# Minibinder edits against a Rhizobium DUF86 protein

The target is a DUF86 domain-containing protein from an unclassified Rhizobium, and its sequence here may cover only one domain.

Target sequence: MSEIDRLLDYLHRMQSAATQAIDFTRDLQPDAFERDTKTQMAVAMAFVLIGEAATRLSSRFPDFVADHPEIAWAKIRGMRDLIAHDYGELDMPVVWRTLKNELPVLIDLISQLHSRRMQGE

The site is mostly helical, with nonpolar residues such as Met41, Met45, Val48 and Leu49 among charged ones such as Arg13, Lys38, Glu52 and Arg56. The starting 65-residue minibinder has no reliably modelled position on it.

Starting sequence: MKEKYLENFSKEEAESLIKLLIEFYKDIKEDGDFSEEALKFFKEVAKILFEQFPPKELEEILKKQ

The two are predicted to dock like this:
């Protein structure tokens, strides 16, 4: 796998997991999400996957991360850490706001990066 | 830790979770550098999923792949 292909693969993993989390919750209201333990686990799993991909991307491509501050790399990695350490105490309103307010932005930013990188060297 | 009852997964929910587990497994196969916290979390999700479904139903879900 080429260096560029590996970078694109990490970005795709982040985008795919974010899309799945949104799909799991597309027809839910916040109060329904707070009662739905199965969906909460699925969303948390997606957040961990996003954070793991972001961590590996940051480790292997630190210049790319530095060049793209529009993506909240540290915040993304922090959400994974929170889930991994304190799942039973997780603040579901915070998870919901992240899911609805930040994941769509992340997906859009990754889509823009794919377009620019595919046209560049 | 707030332990709650876990309802049975629907077939559609199980398929989505299996897809996520497959993506996680691909990450291990390709790079193999996952945190212990992430591995523990995914093992627990897999355990819950496989405890909710008899092997026959899991096999049917996988055939739709």
């Amino acid at each position: 796998m080429s260096e560029i292909d590996r970078l694109l693969d990490y970005l795709h993993r982040m985008q795919s997991a974010a899309t799945q989390a949104i799909d799991f919750t597309r027809d839910l209201q916040p109060d329904a999400f707070e009662r739905d333990t199965k969906t909460q686990m699925a969303v948390a799993m997606a957040f961990v996957l996003i954070g793991e991909a972001a961590t590996r991307l940051s480790s292997r491509f630190p210049d790319f991360v530095a060049d793209h501050p529009e993506i909240a790399w540290a915040k993304i990695r922090g959400m994974r850490d929170l889930i991994a350490h304190d799942y039973g105490e997780l603040d579901m309103p915070v998870v919901w706001r992240t899911l609805k307010n930040e994941l769509p932005v992340l997906i859009d930013l990754i889509s823009q990066l794919h377009s620019r990188r595919m046209q560049g060297e | 830790m707030k332990e709650k009852y876990l309802e049975n997964f629907s077939k559609e929910e199980a398929e989505s979770l299996i897809k996520l587990l497959i993506e996680f497994y691909k990450d291990i196969k390709e790079d193999g550098d996952f945190s212990e916290e992430a591995l523990k979390f995914f093992k627990e999700v897999a355990k819950i999923l496989f405890e909710q479904f008899p092997p026959k139903e899991l096999e049917e879900i996988l055939k739709k792949q």

All structures and binding effects described here are model predictions, not experimental findings. Each design edits the best binder so far, called the parent sequence, and is compared with it.

1. S16K+A38S changes binder Ser16 in helix 1 and Ala38 in helix 2, neither of which has defined contacts yet. The variant is predicted to be a better binder and becomes the parent sequence. Lys16 lies against target Phe24 and hydrogen-bonds to Thr39, while Ser38 hydrogen-bonds to target Glu52. These polar links may settle the binder in place, although either edit could be responsible.

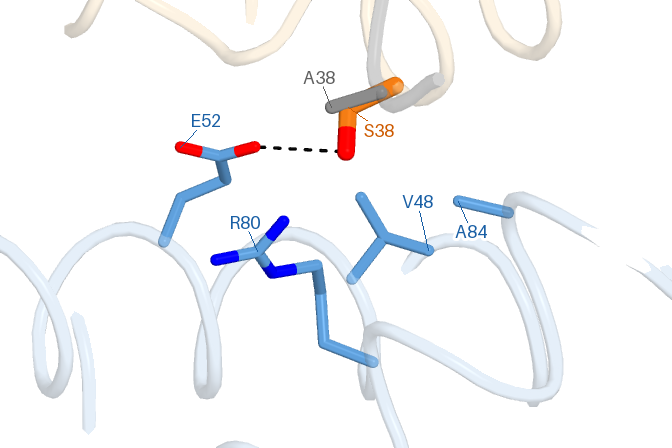
A38S is shown with target Val48, Glu52, Arg80 and Ala84; in all close-ups the old side chain is gray, the new one orange and the target's residues blue. The close-ups each come from a single predicted structure, whose polar contacts are dashed; the text follows the consensus of the predictions, so the two can differ.

2. N8K+E23Y replaces binder Asn8, a loop residue whose backbone hydrogen-bonds to target Lys38, and helix 1 Glu23, which grazes target Ser16, Gln20 and Leu49. Applied to the parent sequence, the pair disfavors modelled binding. No reliable placement remains. Charge repulsion near Lys38 or crowding by the tyrosine could contribute.

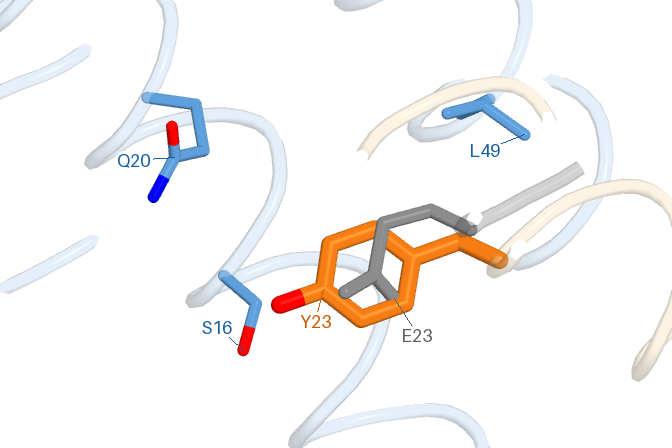
E23Y is shown with target Ser16, Gln20 and Leu49.

3. E7P alters binder Glu7, a loop residue in faint contact with target Lys38. By the model's account, the edit is a loss for binding. The complex becomes uncertain, which so slight a contact does not explain. Proline may restrict the loop's shape.

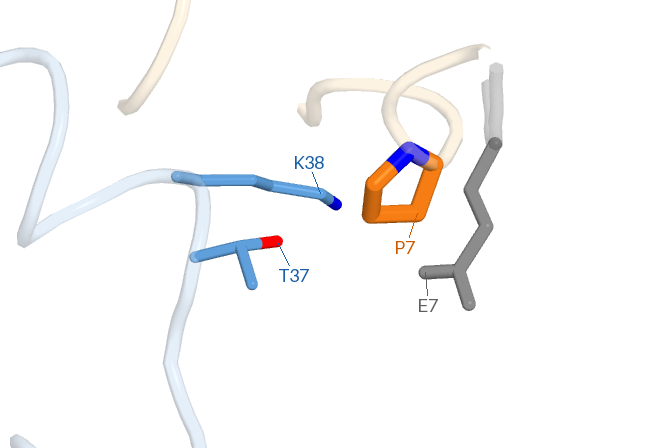
E7P is shown with target Thr37 and Lys38.

4. F9Y+F41D changes binder Phe9, a loop residue resting on target Lys38 and Met41, and helix 2 Phe41, which contacts target Ala44, Met45, Val48, Ile83 and Tyr87. The variant gives a predicted affinity loss. It has no dependable docking position. Replacing a ring with a charge in this nonpolar patch is the likelier cause, but the edits are not separated.

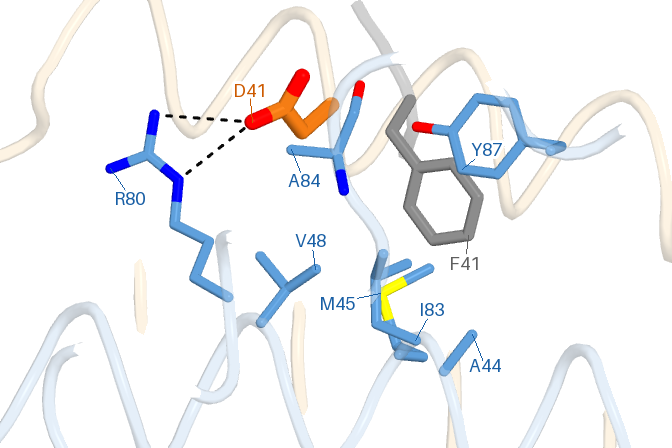
F41D is shown with target Ala44, Met45, Val48, Ile83 and Tyr87 among the residues drawn.

5. S38V replaces binder Ser38, the helix 2 hydrogen-bond partner of target Glu52. The computed verdict is worsened binding. The binder's placement becomes unclear. Valine, like the original alanine, has no hydroxyl to offer the carboxylate, suggesting that this small donor matters.

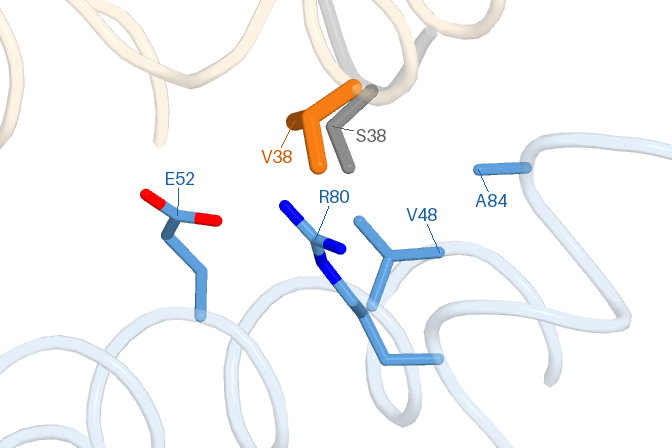
S38V is shown with target Val48, Glu52, Arg80 and Ala84.

6. N8L+L17Y changes binder Asn8, with its backbone bond to target Lys38, and helix 1 Leu17, which sits on target Met41, Ala42 and Met45. The variant is predicted to be a worse binder than the parent sequence. No clear interface forms. Tyrosine may be too bulky here, or the loop may prefer asparagine, whose replacement also features in design 2.

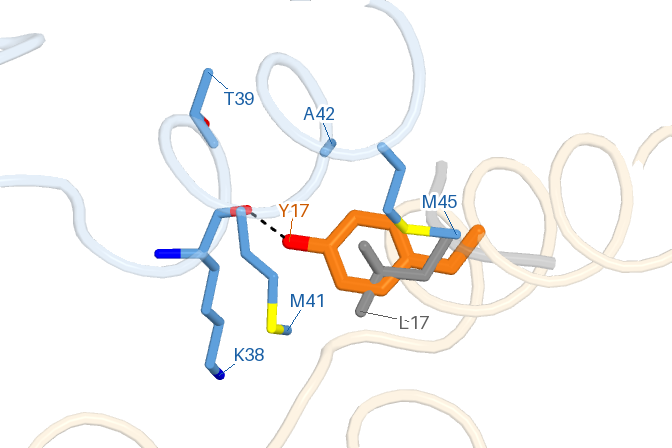
L17Y is shown with target Lys38, Thr39, Met41, Ala42 and Met45.

7. E13Q+D33Y alters binder Glu13 in helix 1, which forms a salt bridge with target Lys38 but lies near the like-charged Asp36. It also replaces binder Asp33, a loop residue whose backbone hydrogen-bonds to target Arg56. The pair strongly disfavors modelled binding. The model cannot place the variant with confidence. Losing the salt bridge may outweigh any relief of repulsion, though D33Y could share the cost.

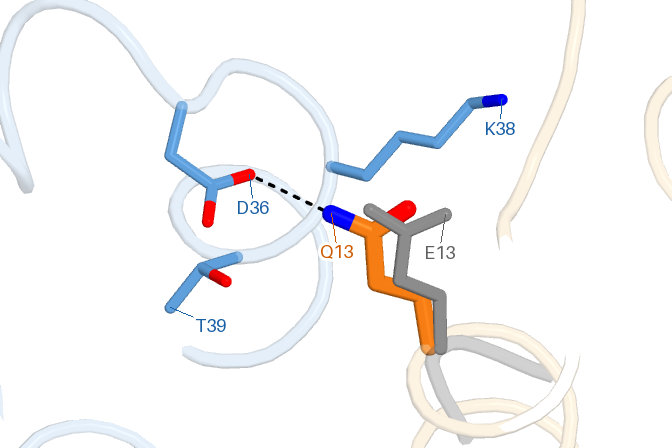
E13Q is shown with target Asp36, Lys38 and Thr39.

8. Y5K+D33Y combines the same Asp33 edit with replacement of binder Tyr5, a loop residue lying on target Thr37, Met41 and Tyr87. The prediction is a loss for binding. Tyr33 keeps the backbone bond to target Arg56, whereas Lys5 only brushes target Thr37. Lost aromatic packing is a plausible cause.

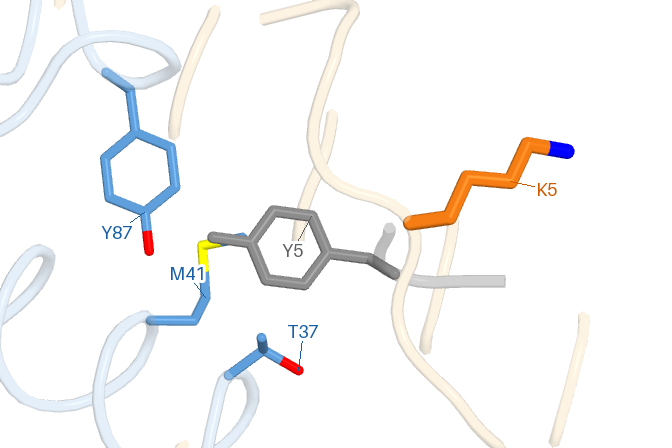
Y5K is shown with target Thr37, Met41 and Tyr87.

9. S35T+F42E changes binder Ser35, a loop residue hydrogen-bonded to target Glu52 and Arg80, and helix 2 Phe42, which covers target Met45, Val48 and Leu49. The variant gives a large predicted affinity loss. Its position is unresolved. Glutamate probably suits this hydrophobic surface poorly, and threonine's branching may also disturb the loop.

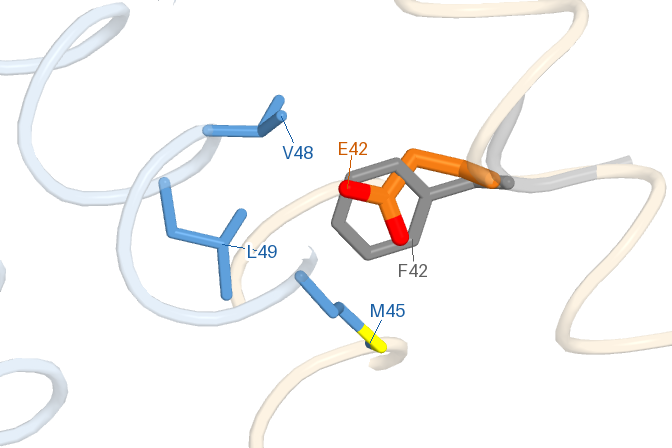
F42E is shown with target Met45, Val48 and Leu49.

10. E23Q neutralizes binder Glu23, which lightly touches target Ser16, Gln20 and Leu49. Computed binding holds about steady, and the edit is not kept. Gln23 packs against target Leu49, but binder Leu17 loses target Met45, and binder Asp31 loses target Arg6 and Tyr10. These changes may offset each other.

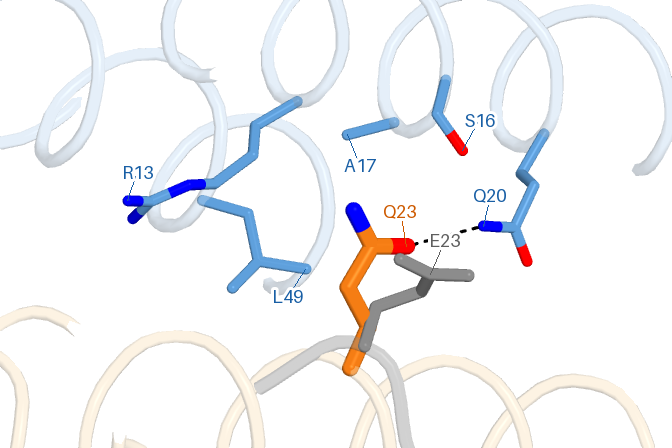
E23Q is shown with target Arg13, Ser16, Ala17, Gln20 and Leu49.

11. E37D shortens binder Glu37, which rests on target Ala84 from helix 2. The variant is predicted to bind about as well as the parent sequence, which stays unchanged. Asp37 keeps both the charge and the contact, so length seems to matter little here.

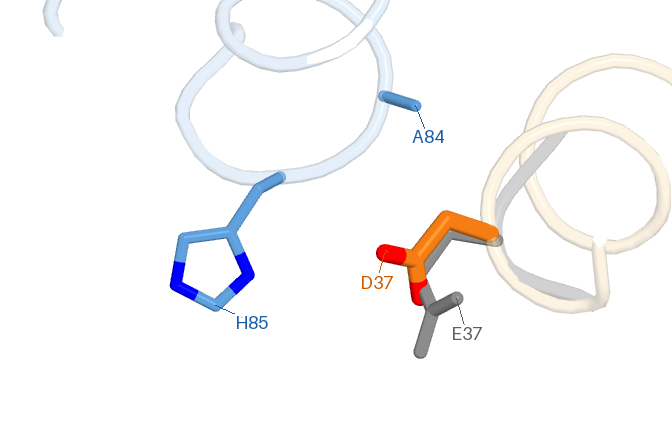
E37D is shown with target Ala84 and His85.

12. S35N replaces binder Ser35, which hydrogen-bonds to target Glu52 and Arg80. The edit favors modelled binding and is carried forward. Asn35 packs against target Arg80 without those bonds. Binder Asp31 also loses target Arg6 and Tyr10, and binder Phe34 loses target Leu49. The contacts do not explain the gain, though asparagine may suit the loop's shape.

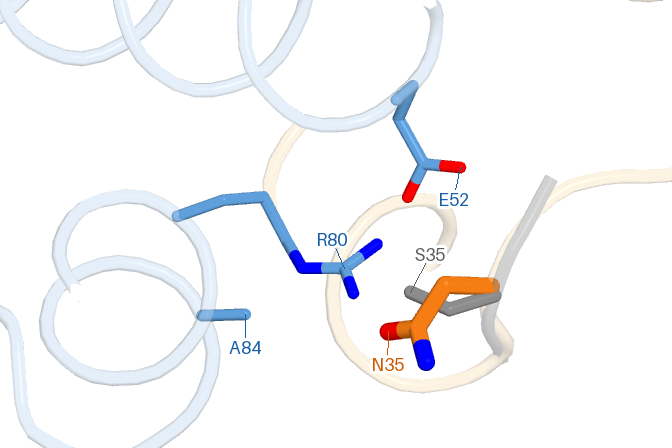
S35N is shown with target Glu52, Arg80 and Ala84.

13. Y5D+D31K changes binder Tyr5, now resting on target Met41, and helix 1 Asp31, which forms salt bridges with target Arg13 and Arg56. By the model's account, this is a large loss for binding. No trustworthy complex emerges. Lysine is likely repelled by the arginines, and position 5 again gives up its ring, so both edits may contribute.

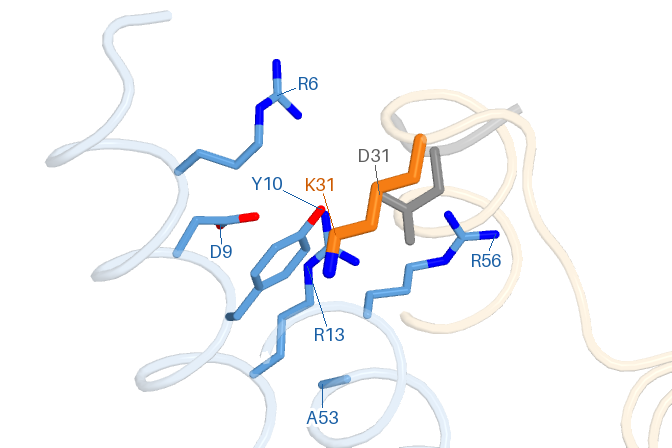
D31K is shown laid onto the parent sequence's pose, with target Arg6, Asp9, Tyr10, Arg13, Ala53 and Arg56.

14. L20F+F42Y enlarges binder Leu20 in helix 1, which contacts target Gln20, Phe24, Ala42, Met45, Ala46 and Leu49, and binder Phe42, which covers target Met45, Val48 and Leu49. The variant gives a large predicted affinity loss. Phe20 keeps its neighbors except Ala42, but Tyr42 makes no stable contact. Binder Asp27 and Glu30 gain salt bridges, while Asp31 loses its bridge to target Arg13 and Asp33 its bond to target Arg56. The added bulk or the hydroxyl may shift the binder from its best fit.

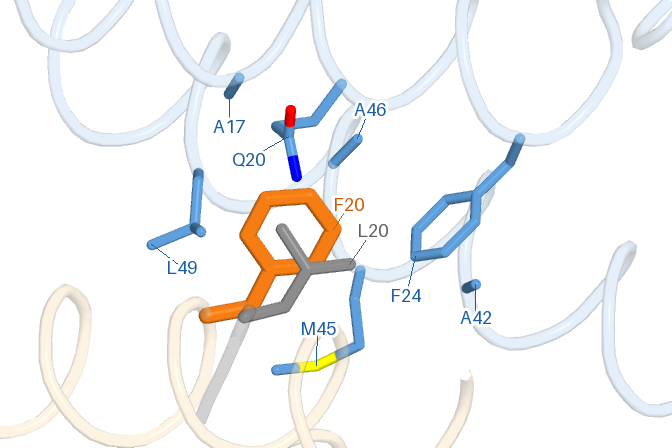
L20F is shown with target Ala17, Gln20, Phe24, Ala42, Met45, Ala46 and Leu49.

15. D27L replaces binder Asp27 in helix 1, which forms a salt bridge with target Arg13. Computed binding is greatly improved, and the variant becomes the parent sequence. Leu27 nestles among target Tyr10, Arg13, Leu49, Glu52, Ala53 and Arg56. Binder Phe24 gains contact with target Met45 and Glu52, although binder Asn8 loses its bond to target Lys38. The aliphatic parts of the charged side chains probably help line a pocket where leucine is worth more than the salt bridge.

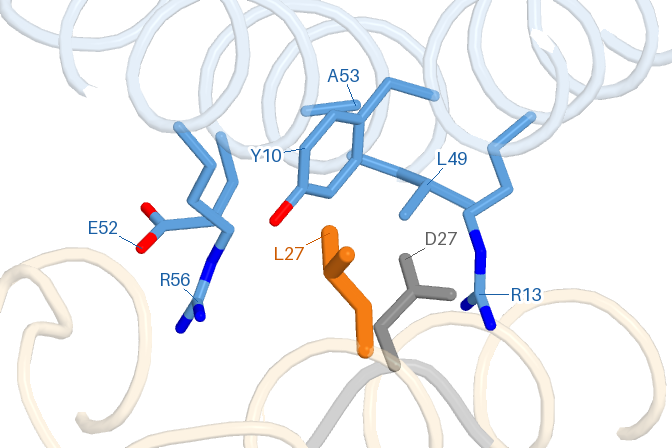
D27L is shown with target Tyr10, Arg13, Leu49, Glu52, Ala53 and Arg56.

16. L6V+E37N changes binder Leu6, a loop residue with no persistent target contact, and binder Glu37, which rests on target Ala84. The variant is predicted to be a better binder and is kept. Val6 packs against target Lys38 and Met41, and Asn37 stays on Ala84. Binder Glu7 gains a backbone bond to target Thr37 and contact with Lys38. A better-seated loop may explain the gain, but neither edit is tested alone.

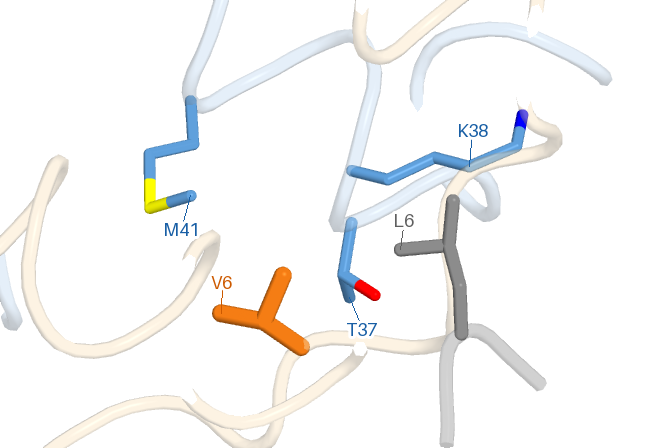
L6V is shown with target Thr37, Lys38 and Met41, with the old binder laid onto the new pose.

The best design overall is design 16, carrying L6V+S16K+D27L+S35N+E37N+A38S. It is predicted to bind far better than the start, with a confidently modelled interface.

Final sequence: MKEKYVENFSKEEAEKLIKLLIEFYKLIKEDGDFNENSLKFFKEVAKILFEQFPPKELEEILKKQ

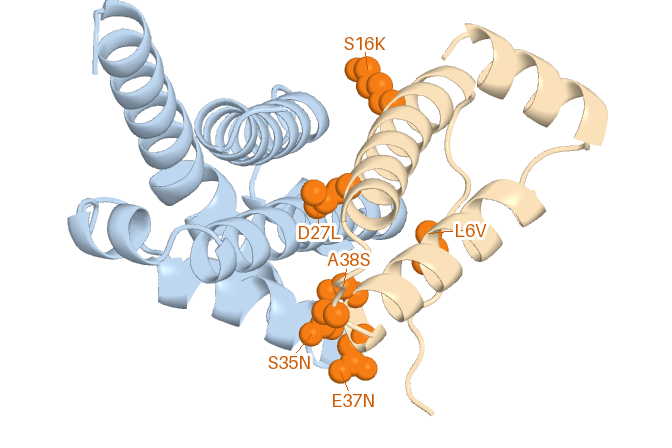
The final complex is shown with the target pale blue, the binder pale orange and side chains that differ from the start as orange spheres.

## What the target wants

The predictions favor a nonpolar core over target Met41, Met45, Val48 and Leu49, supplied by binder Leu17, Leu20, Phe24, Phe41 and Phe42, with Val6 and Phe9 on the loop. The clearest single gain is leucine at binder position 27, in the pocket beside target Tyr10 and Ala53.

Around that core, they favor a small hydrogen-bond donor at binder position 38 for target Glu52, and asparagine at 35. Acidic side chains appear suited to binder positions 13, facing target Lys38, and 31, facing target Arg6 and Arg56. Binder positions 23 and 37 tolerate conservative polar changes.

The predictions argue against proline at binder position 7 and valine at 38. On the weaker evidence of paired edits, they also discourage charges at 5, 41 or 42, larger rings at 17, 20 or 42, and a positive charge at 31.